Substitutions in a minibinder against a WYL domain-containing protein

The target was a WYL domain-containing protein from Pseudomonadota.

Target sequence: MDKQDFQEHTRYVVTRRDESGKLRPDTIYVYRMYDDFMIVRRTNSDGRLLKLGYEDVVKIVKTVPVAKEDRFYIPDAVLEEKTWKDRTVMERYSSSPHMGK

Starting binder sequence: SKEELKKLIEKLEEYSERELEKKYKNSSEEEKEKIRKGLEKQLKFVRKKGNARAIIDFIESIAVLLPPGIEITKKLKEYLEEALKLEKREKKQQ

Computed backbone of the complex, before any changes:
Amino acid sequence: MDKQDFQEHTRYVVTRRDESGKLRPDTIYVYRMYDDFMIVRRTNSDGRLLKLGYEDVVKIVKTVPVAKEDRFYIPDAVLEEKTWKDRTVMERYSSSPHMGK
Amino acid sequence: SKEELKKLIEKLEEYSERELEKKYKNSSEEEKEKIRKGLEKQLKFVRKKGNARAIIDFIESIAVLLPPGIEITKKLKEYLEEALKLEKREKKQQ
Repeated sequence: MDKQDFQEHTRYVVTRRDESGKLRPDTIYVYRMYDDFMIVRRTNSDGRLLKLGYEDVVKIVKTVPVAKEDRFYIPDAVLEEKTWKDRTVMERYSSSPHMGK
Repeated sequence: SKEELKKLIEKLEEYSERELEKKYKNSSEEEKEKIRKGLEKQLKFVRKKGNARAIIDFIESIAVLLPPGIEITKKLKEYLEEALKLEKREKKQQ
């Protein structure tokens, strides 16, 4: 999909391509949008933030806008483009001893 | 319980302050202030929400800001596991 298909502070039920190239269902909340990717939170148990390319979202199944009073605050320093631009998606809190390297 | 949430928030505040001071020791005062103010604002939000999900979000913010390392990752995983247990109890009580 493309950047214009998404809005910040909106929850989407999507079909997305994972790191292995497999399609999976997911629910995401969009915190910040850049030209080629967005920073999203999966509404799963670990609350991970992800760098998600627009092209890795295959379709939007459902759109749920989030009212201003229901939005979660995250510091700007966490969402800065420079923090994410060169970052590869890596499993954090897994059995891997080198999470976040 | 709410007391357990408060204790976890206090542990996370102390831990994050200590580790971020180490990482940003040689950074400009402007950069240190930006990070500190951002996290203080997020902590105010977490205290206002008063639930485990807000704490989980705070842990992830710290994980993004801190340098990667085995000891930091292990410690944050411990805090995350504690917060997830509290969230499970919250959902049972609803």

Nothing was measured at the bench; the structures and the effects on binding were all computed.

The first mutant carried K34Q, in helix 2 of the binder, and once it was in the sequence, predicted affinity was lower. K34 had rested against target A77 and formed a salt bridge with target E80. Glutamine, shorter and uncharged, only grazed E80, so the lost charge pair and packing probably accounted for the drop. The starting design remained the reference, meaning the best design so far, on which each new mutant was built.

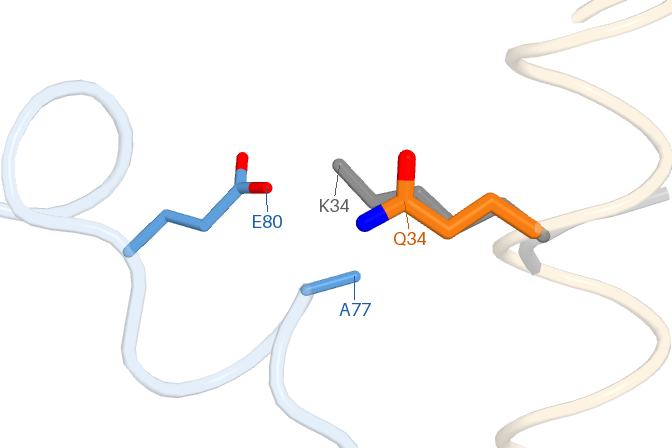
K34Q beside target A77 and E80, with the old side chain in gray, the new one in orange and target residues in blue. Throughout, dashed lines are the polar contacts of just the one model drawn; the text goes by what most predictions agree on, which may be fewer bonds.

Benchmarked against the reference, the P68Y mutant ranked lower for predicted binding. This position lay in a binder loop, and neither proline nor tyrosine kept a lasting contact with the target, so the contacts did not explain the result.

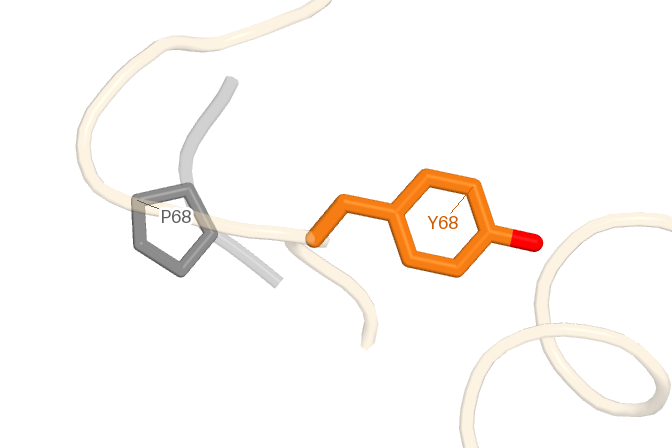
P68Y, with the old binder laid onto the new pose and no target residue near enough to draw.

V64M, in helix 3, was evaluated for its modelled effect on binding, and the call was strongly unfavorable. V64 had nestled against a hydrophobic patch formed by target V78 and W84. With methionine, the binder could not be placed reliably on the target. Methionine is hydrophobic too, so the trouble may have been a long, flexible side chain where a compact one had fitted.

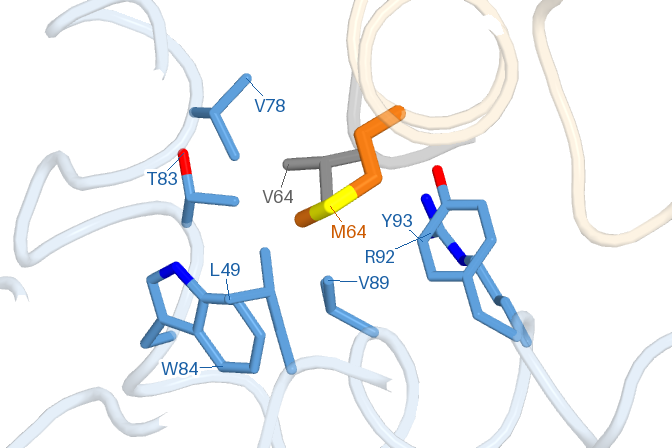
V64M among target residues including L49, V78, W84 and Y93.

With V64L at the same position, expected affinity was lower. The loss was smaller than with methionine, but valine's packing against target V78 and W84 again gave way to an uncertain pose. Leucine adds just one carbon and branches farther from the backbone, which suggested that this patch was particular about shape.

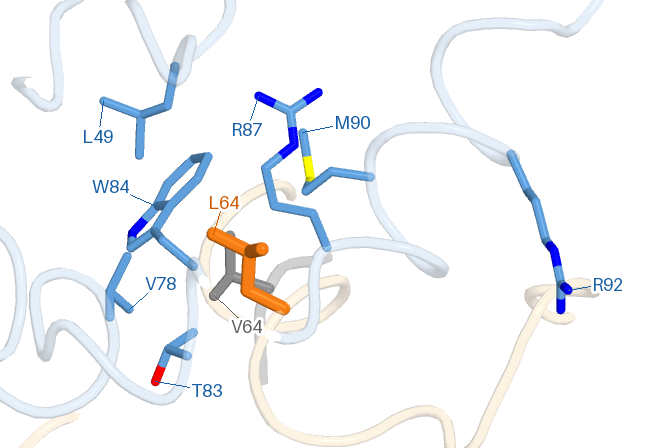
V64L with target residues including V78, T83, W84 and R87.

Next, S61A was combined with V64L, and against the reference this mutant ranked far lower for predicted binding. S61, a turn away from V64 in helix 3, had lightly brushed target I74, P75 and V78. No dependable pose emerged for the mutant. Since the pair did worse than V64L alone, removing the serine hydroxyl appeared to carry a further cost, at least alongside the leucine.

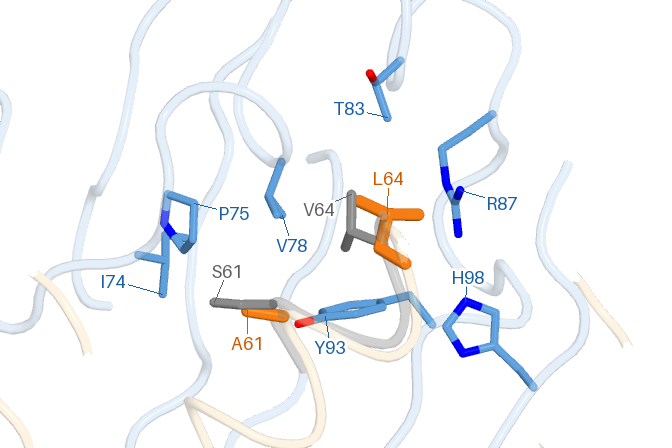
S61A and V64L with target residues including I74, P75, V78 and T83.

For R53Y, also in helix 3, the computed effect on binding was strongly unfavorable. R53 had made only glancing contact with target S45, D46, G47 and F72, yet with tyrosine the binder's placement became uncertain. A flexible, positive side chain may have suited the acidic D46 better than a stiff ring did, though such light contacts hardly explained so large a loss.

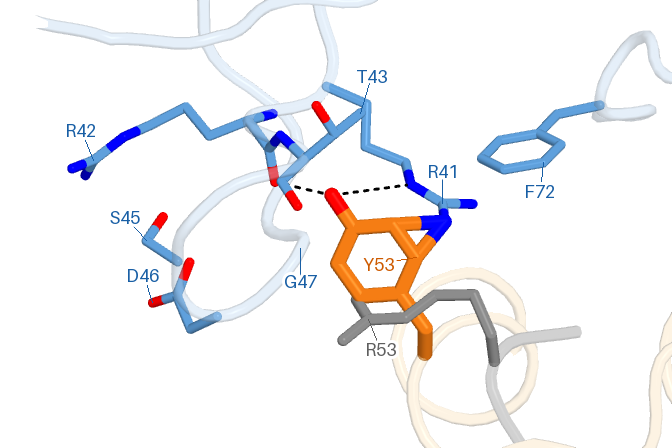
R53Y near target residues including S45, D46, G47 and F72.

Once S61V was in the sequence, predicted affinity fell. Serine had sat at the edge of target I74, P75 and V78, while the valine mutant had no trustworthy pose. Those hydrophobic neighbors might seem to invite valine, but the result hinted that the position needed something small or polar.

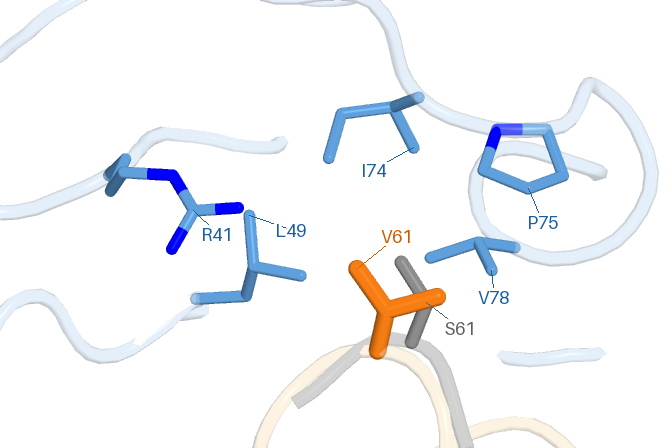
S61V with target R41, L49, I74, P75 and V78.

Compared with the reference, the Q42V mutant ranked far lower for modelled binding. From helix 2, Q42 had hydrogen-bonded to the backbone of target Y73 and lain against Y73 and P75. Valine has neither the reach nor the amide to make that bond, and the mutant could not be positioned with confidence. The glutamine had probably served as an anchor on this target loop.

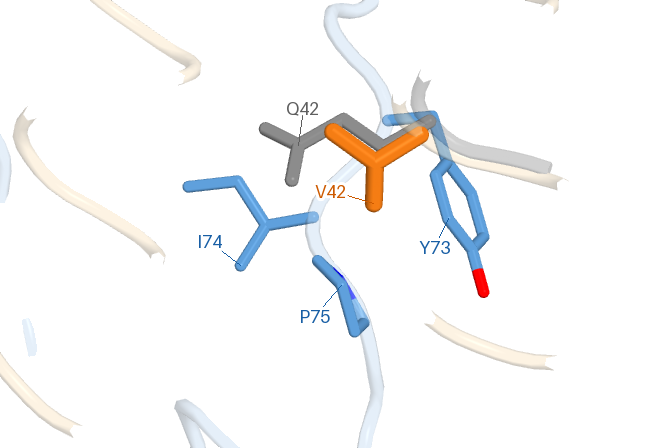
Q42V laid onto the earlier design's pose, beside target Y73, I74 and P75.

E60G and P68K were evaluated together, and the predicted effect on binding was favorable. E60, in helix 3, had pressed against target R48 and L49 and hydrogen-bonded to the L49 backbone, whereas glycine only skimmed target R41 and G47. Loop position 68 had no persistent contact before or after. The binder shifted, however, bringing its R53 against target N44 and its I56 against target D46.

Removing the glutamate side chain may have let helix 3 settle into a better position, one worth more than the lost hydrogen bond. Neither substitution was tried alone, so the credit could not be divided. Both were carried forward in the new reference.

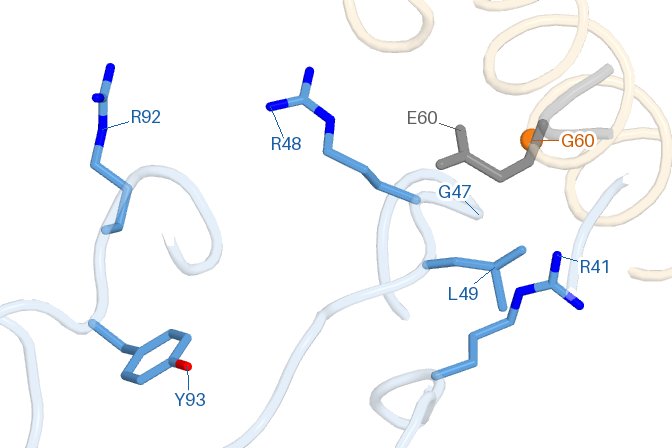
E60G with target residues including R41, G47, R48 and L49.

With P67F in the loop and I72Y in helix 4, expected affinity was much lower. Neither original binder residue had held a steady contact with the target, and the mutant's pose was unresolved. The contacts gave no explanation, although two new aromatic rings might have disturbed the binder's own fold.

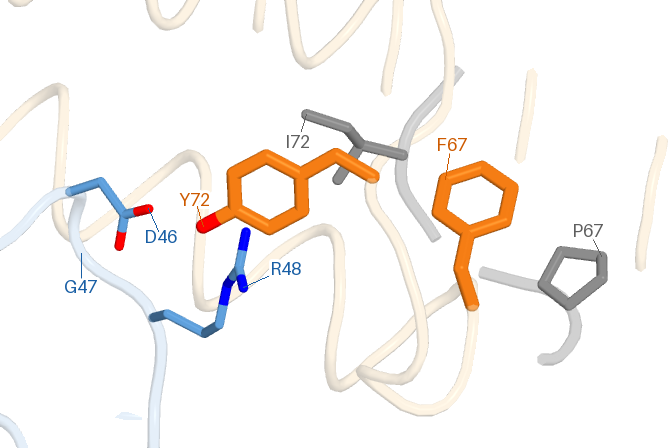
P67F and I72Y laid onto the earlier design's pose, with target D46, G47 and R48.

Set against the reference, the mutant carrying I56P and S61D ranked far lower for predicted binding. I56 had leaned on target D46, and S61 had just reached target R41, I74, P75 and V78. Afterward there was no reliable pose. Proline could have distorted helix 3, and aspartate could have put a charge in largely nonpolar surroundings, but the two effects could not be separated.

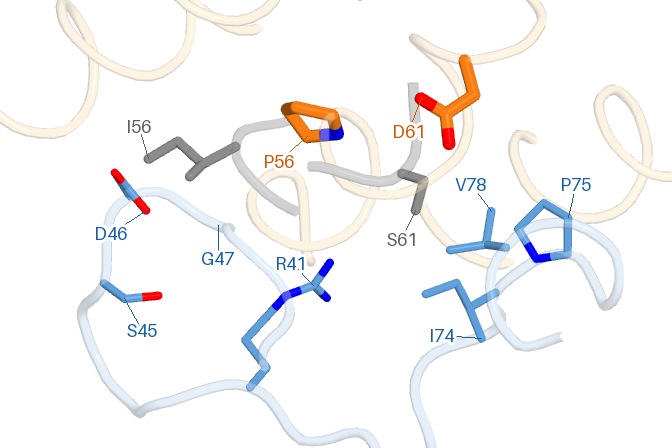
I56P and S61D laid onto the earlier design's pose, with target residues including R41, D46, I74 and V78.

F45K and V64W were assessed as a pair, and the computed call on binding was strongly unfavorable. F45, in helix 2, had lain against target R71 and F72, and V64 against target V78 and W84. The mutant found no convincing placement. Lysine took away an aromatic surface and tryptophan added bulk where even leucine had fared poorly, so either might have been responsible.

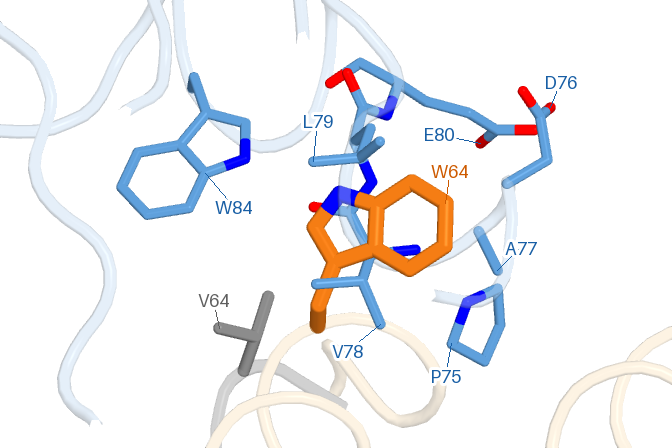
V64W laid onto the earlier design's pose, with target residues including A77, V78 and W84.

Once F45L and I56H were in the sequence, predicted affinity dropped steeply. With the pose uncertain, nothing could be said to replace the contacts of F45 with target R71 and F72, or of I56 with target D46. Leucine kept the hydrophobic character but lost the ring, while histidine brought a new shape and polarity. Which mattered more remained open.

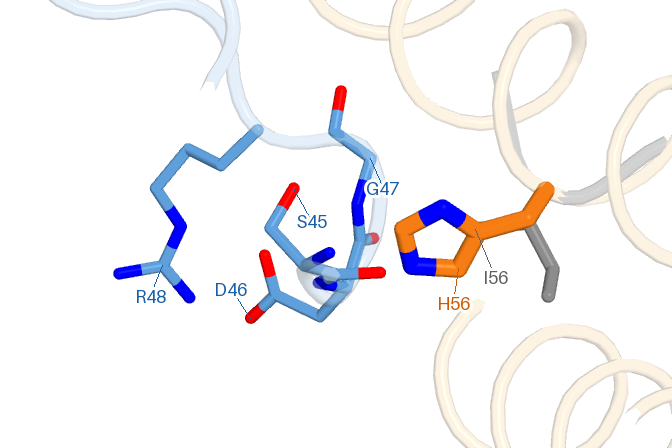
I56H laid onto the earlier design's pose, beside target S45, D46, G47 and R48.

Benchmarked against the reference, S61F ranked far lower for modelled binding. Serine had fitted beside target R41, I74, P75 and V78 with little contact, and phenylalanine left the binder without a well-defined pose. Taken with S61V, this suggested that light contact here did not mean room to spare.

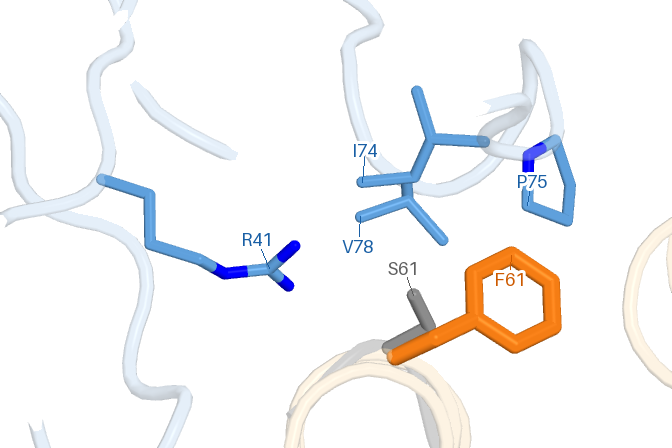
S61F laid onto the earlier design's pose, with target R41, I74, P75 and V78.

I70G, in helix 4, was evaluated next, and its predicted effect on binding was favorable. Isoleucine had rested on target E91, whereas glycine had no lasting contact, and binder F45 also lost its packing against target R71. These losses did not explain a gain. Perhaps glycine gave the backbone useful freedom near the start of the helix. I70G joined E60G and P68K in the reference.

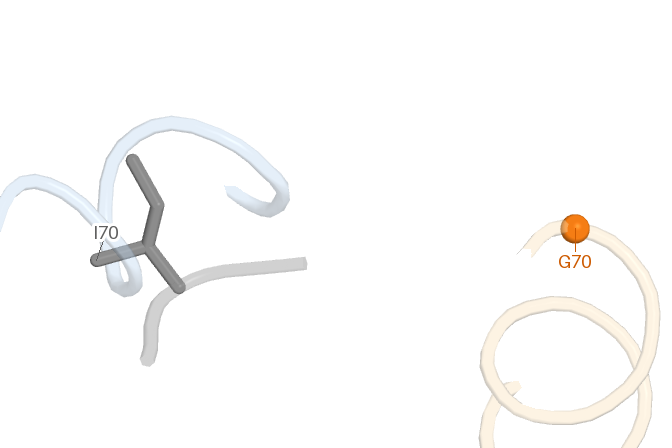
I70G, with the old binder laid onto the new pose and no target residue close enough to show.

With S61Q and L84T in the sequence, expected affinity was much lower. In the current reference, S61 formed a hydrogen bond with target R41, while L84, in helix 4, merely grazed target S45. The mutant could not be placed with any certainty. Glutamine may have been too long to keep serine's bond, in line with the other enlargements at 61, although L84T could also have contributed.

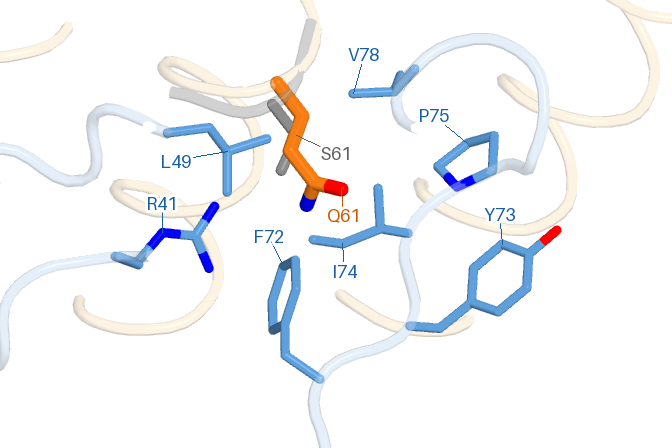
S61Q laid onto the earlier design's pose, with target residues including R41, I74, P75 and V78.

Against the reference, the L66Y mutant ranked about equally for predicted binding. Neither side chain at this loop position engaged the target consistently. Elsewhere, binder F45 regained target R71 but lost target Y73, and the backbone of binder V64 lost a hydrogen bond to target R87. These changes apparently had little net effect, and the substitution was not kept.

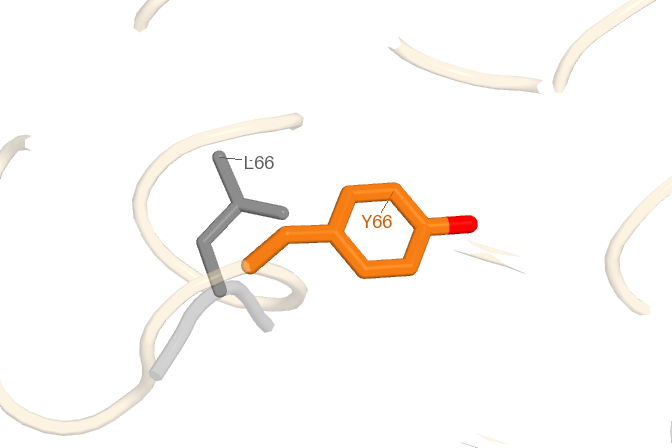
L66Y, with no target residue near enough to draw.

K49R and L80M were evaluated together, and the computed call on binding was neutral. In helix 2, K49 had brushed target E69 and D70, and arginine now hydrogen-bonded to the D70 backbone. In helix 4, methionine lay against target D46 just as L80 had. Binder K68 also came close to target R87, and repulsion between those positive charges may have offset the new bond. The reference stayed as it was.

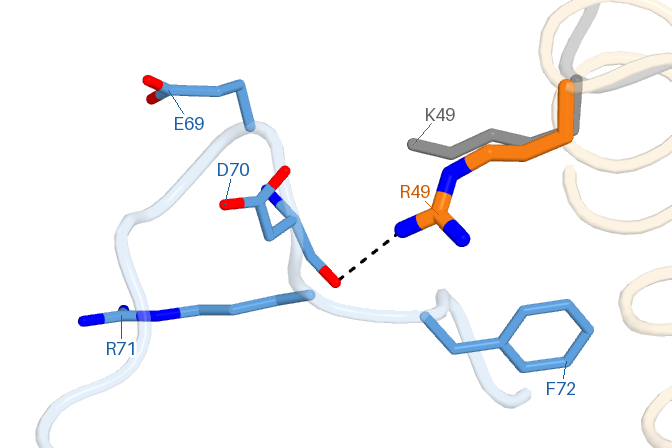
K49R with target E69, D70, R71 and F72.

Once D57L and L66V were in the sequence, predicted affinity was far lower. D57, in helix 3, had packed against target R41 and F72, holding R41 through both a salt bridge and a hydrogen bond from its own backbone. In the mutant the binder shifted, and leucine lay instead against target T83, W84, V89 and Y93. Binder Q42 lost its packing with target Y73 and P75, and binder F45 lost Y73 too. Position 66 still had no steady contact. Losing the charge pair seemed the likelier cause, although D57L was never tried alone.

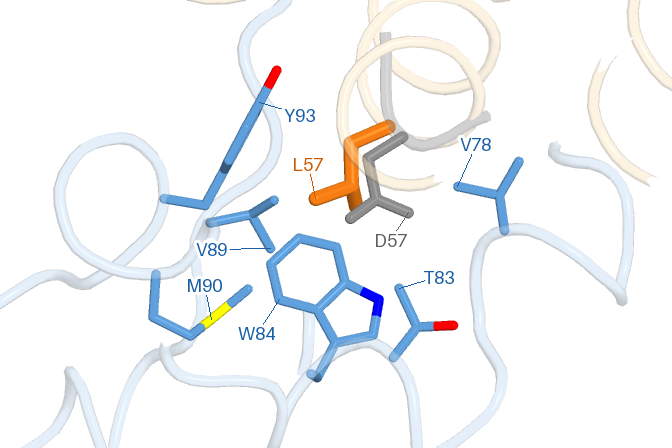
D57L, with the old binder laid onto the new pose, among target residues including T83, W84, V89 and Y93.

The best design overall carried E60G, P68K and I70G, and it ranked far above the start for predicted binding, with a confidently modelled interface.

Final binder sequence: SKEELKKLIEKLEEYSERELEKKYKNSSEEEKEKIRKGLEKQLKFVRKKGNARAIIDFIGSIAVLLPKGGEITKKLKEYLEEALKLEKREKKQQ

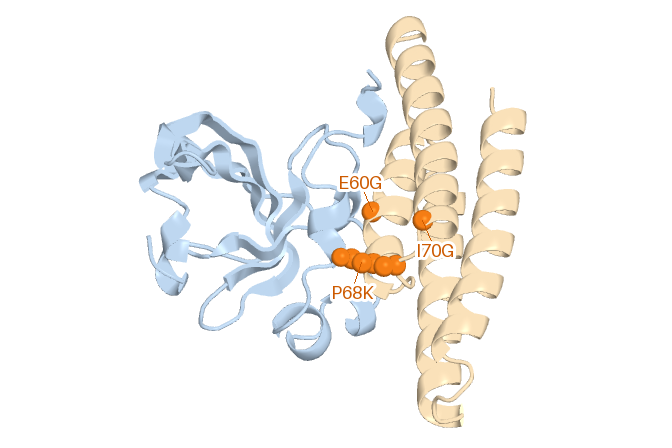
The whole final complex, with the target in pale blue, the binder in pale orange, and E60G, P68K and I70G marked by orange spheres.

So what did this target want from a binder? The predictions favored an interface carried by helices 2 and 3. On helix 2, that meant a glutamine at 42 to hydrogen-bond with the backbone of target Y73, supported by binder K41, the aromatic F45 and V46 along target F72 and Y73. On helix 3, it meant an acidic D57 and a small, polar S61, both engaging target R41, with binder R53 and I56 against the target loop from N44 to D46. It also meant a compact valine at 64 against target L49, V78 and W84, flanked by binder A63 on target Y93 and binder L65 on target A77 and V78. The case for positions 42, 53, 61 and 64 rested on single substitutions, while 45, 56 and 57 were changed only in pairs.

The predictions also favored glycine at 60 together with lysine at 68, and glycine at 70, so a side chain that touched the target was not always worth keeping. They argued against enlarging 61 or 64, putting valine at 42 or putting tyrosine at 53 or 68, and, less directly, against a proline within helix 3 or the loss of the negative charge at 57.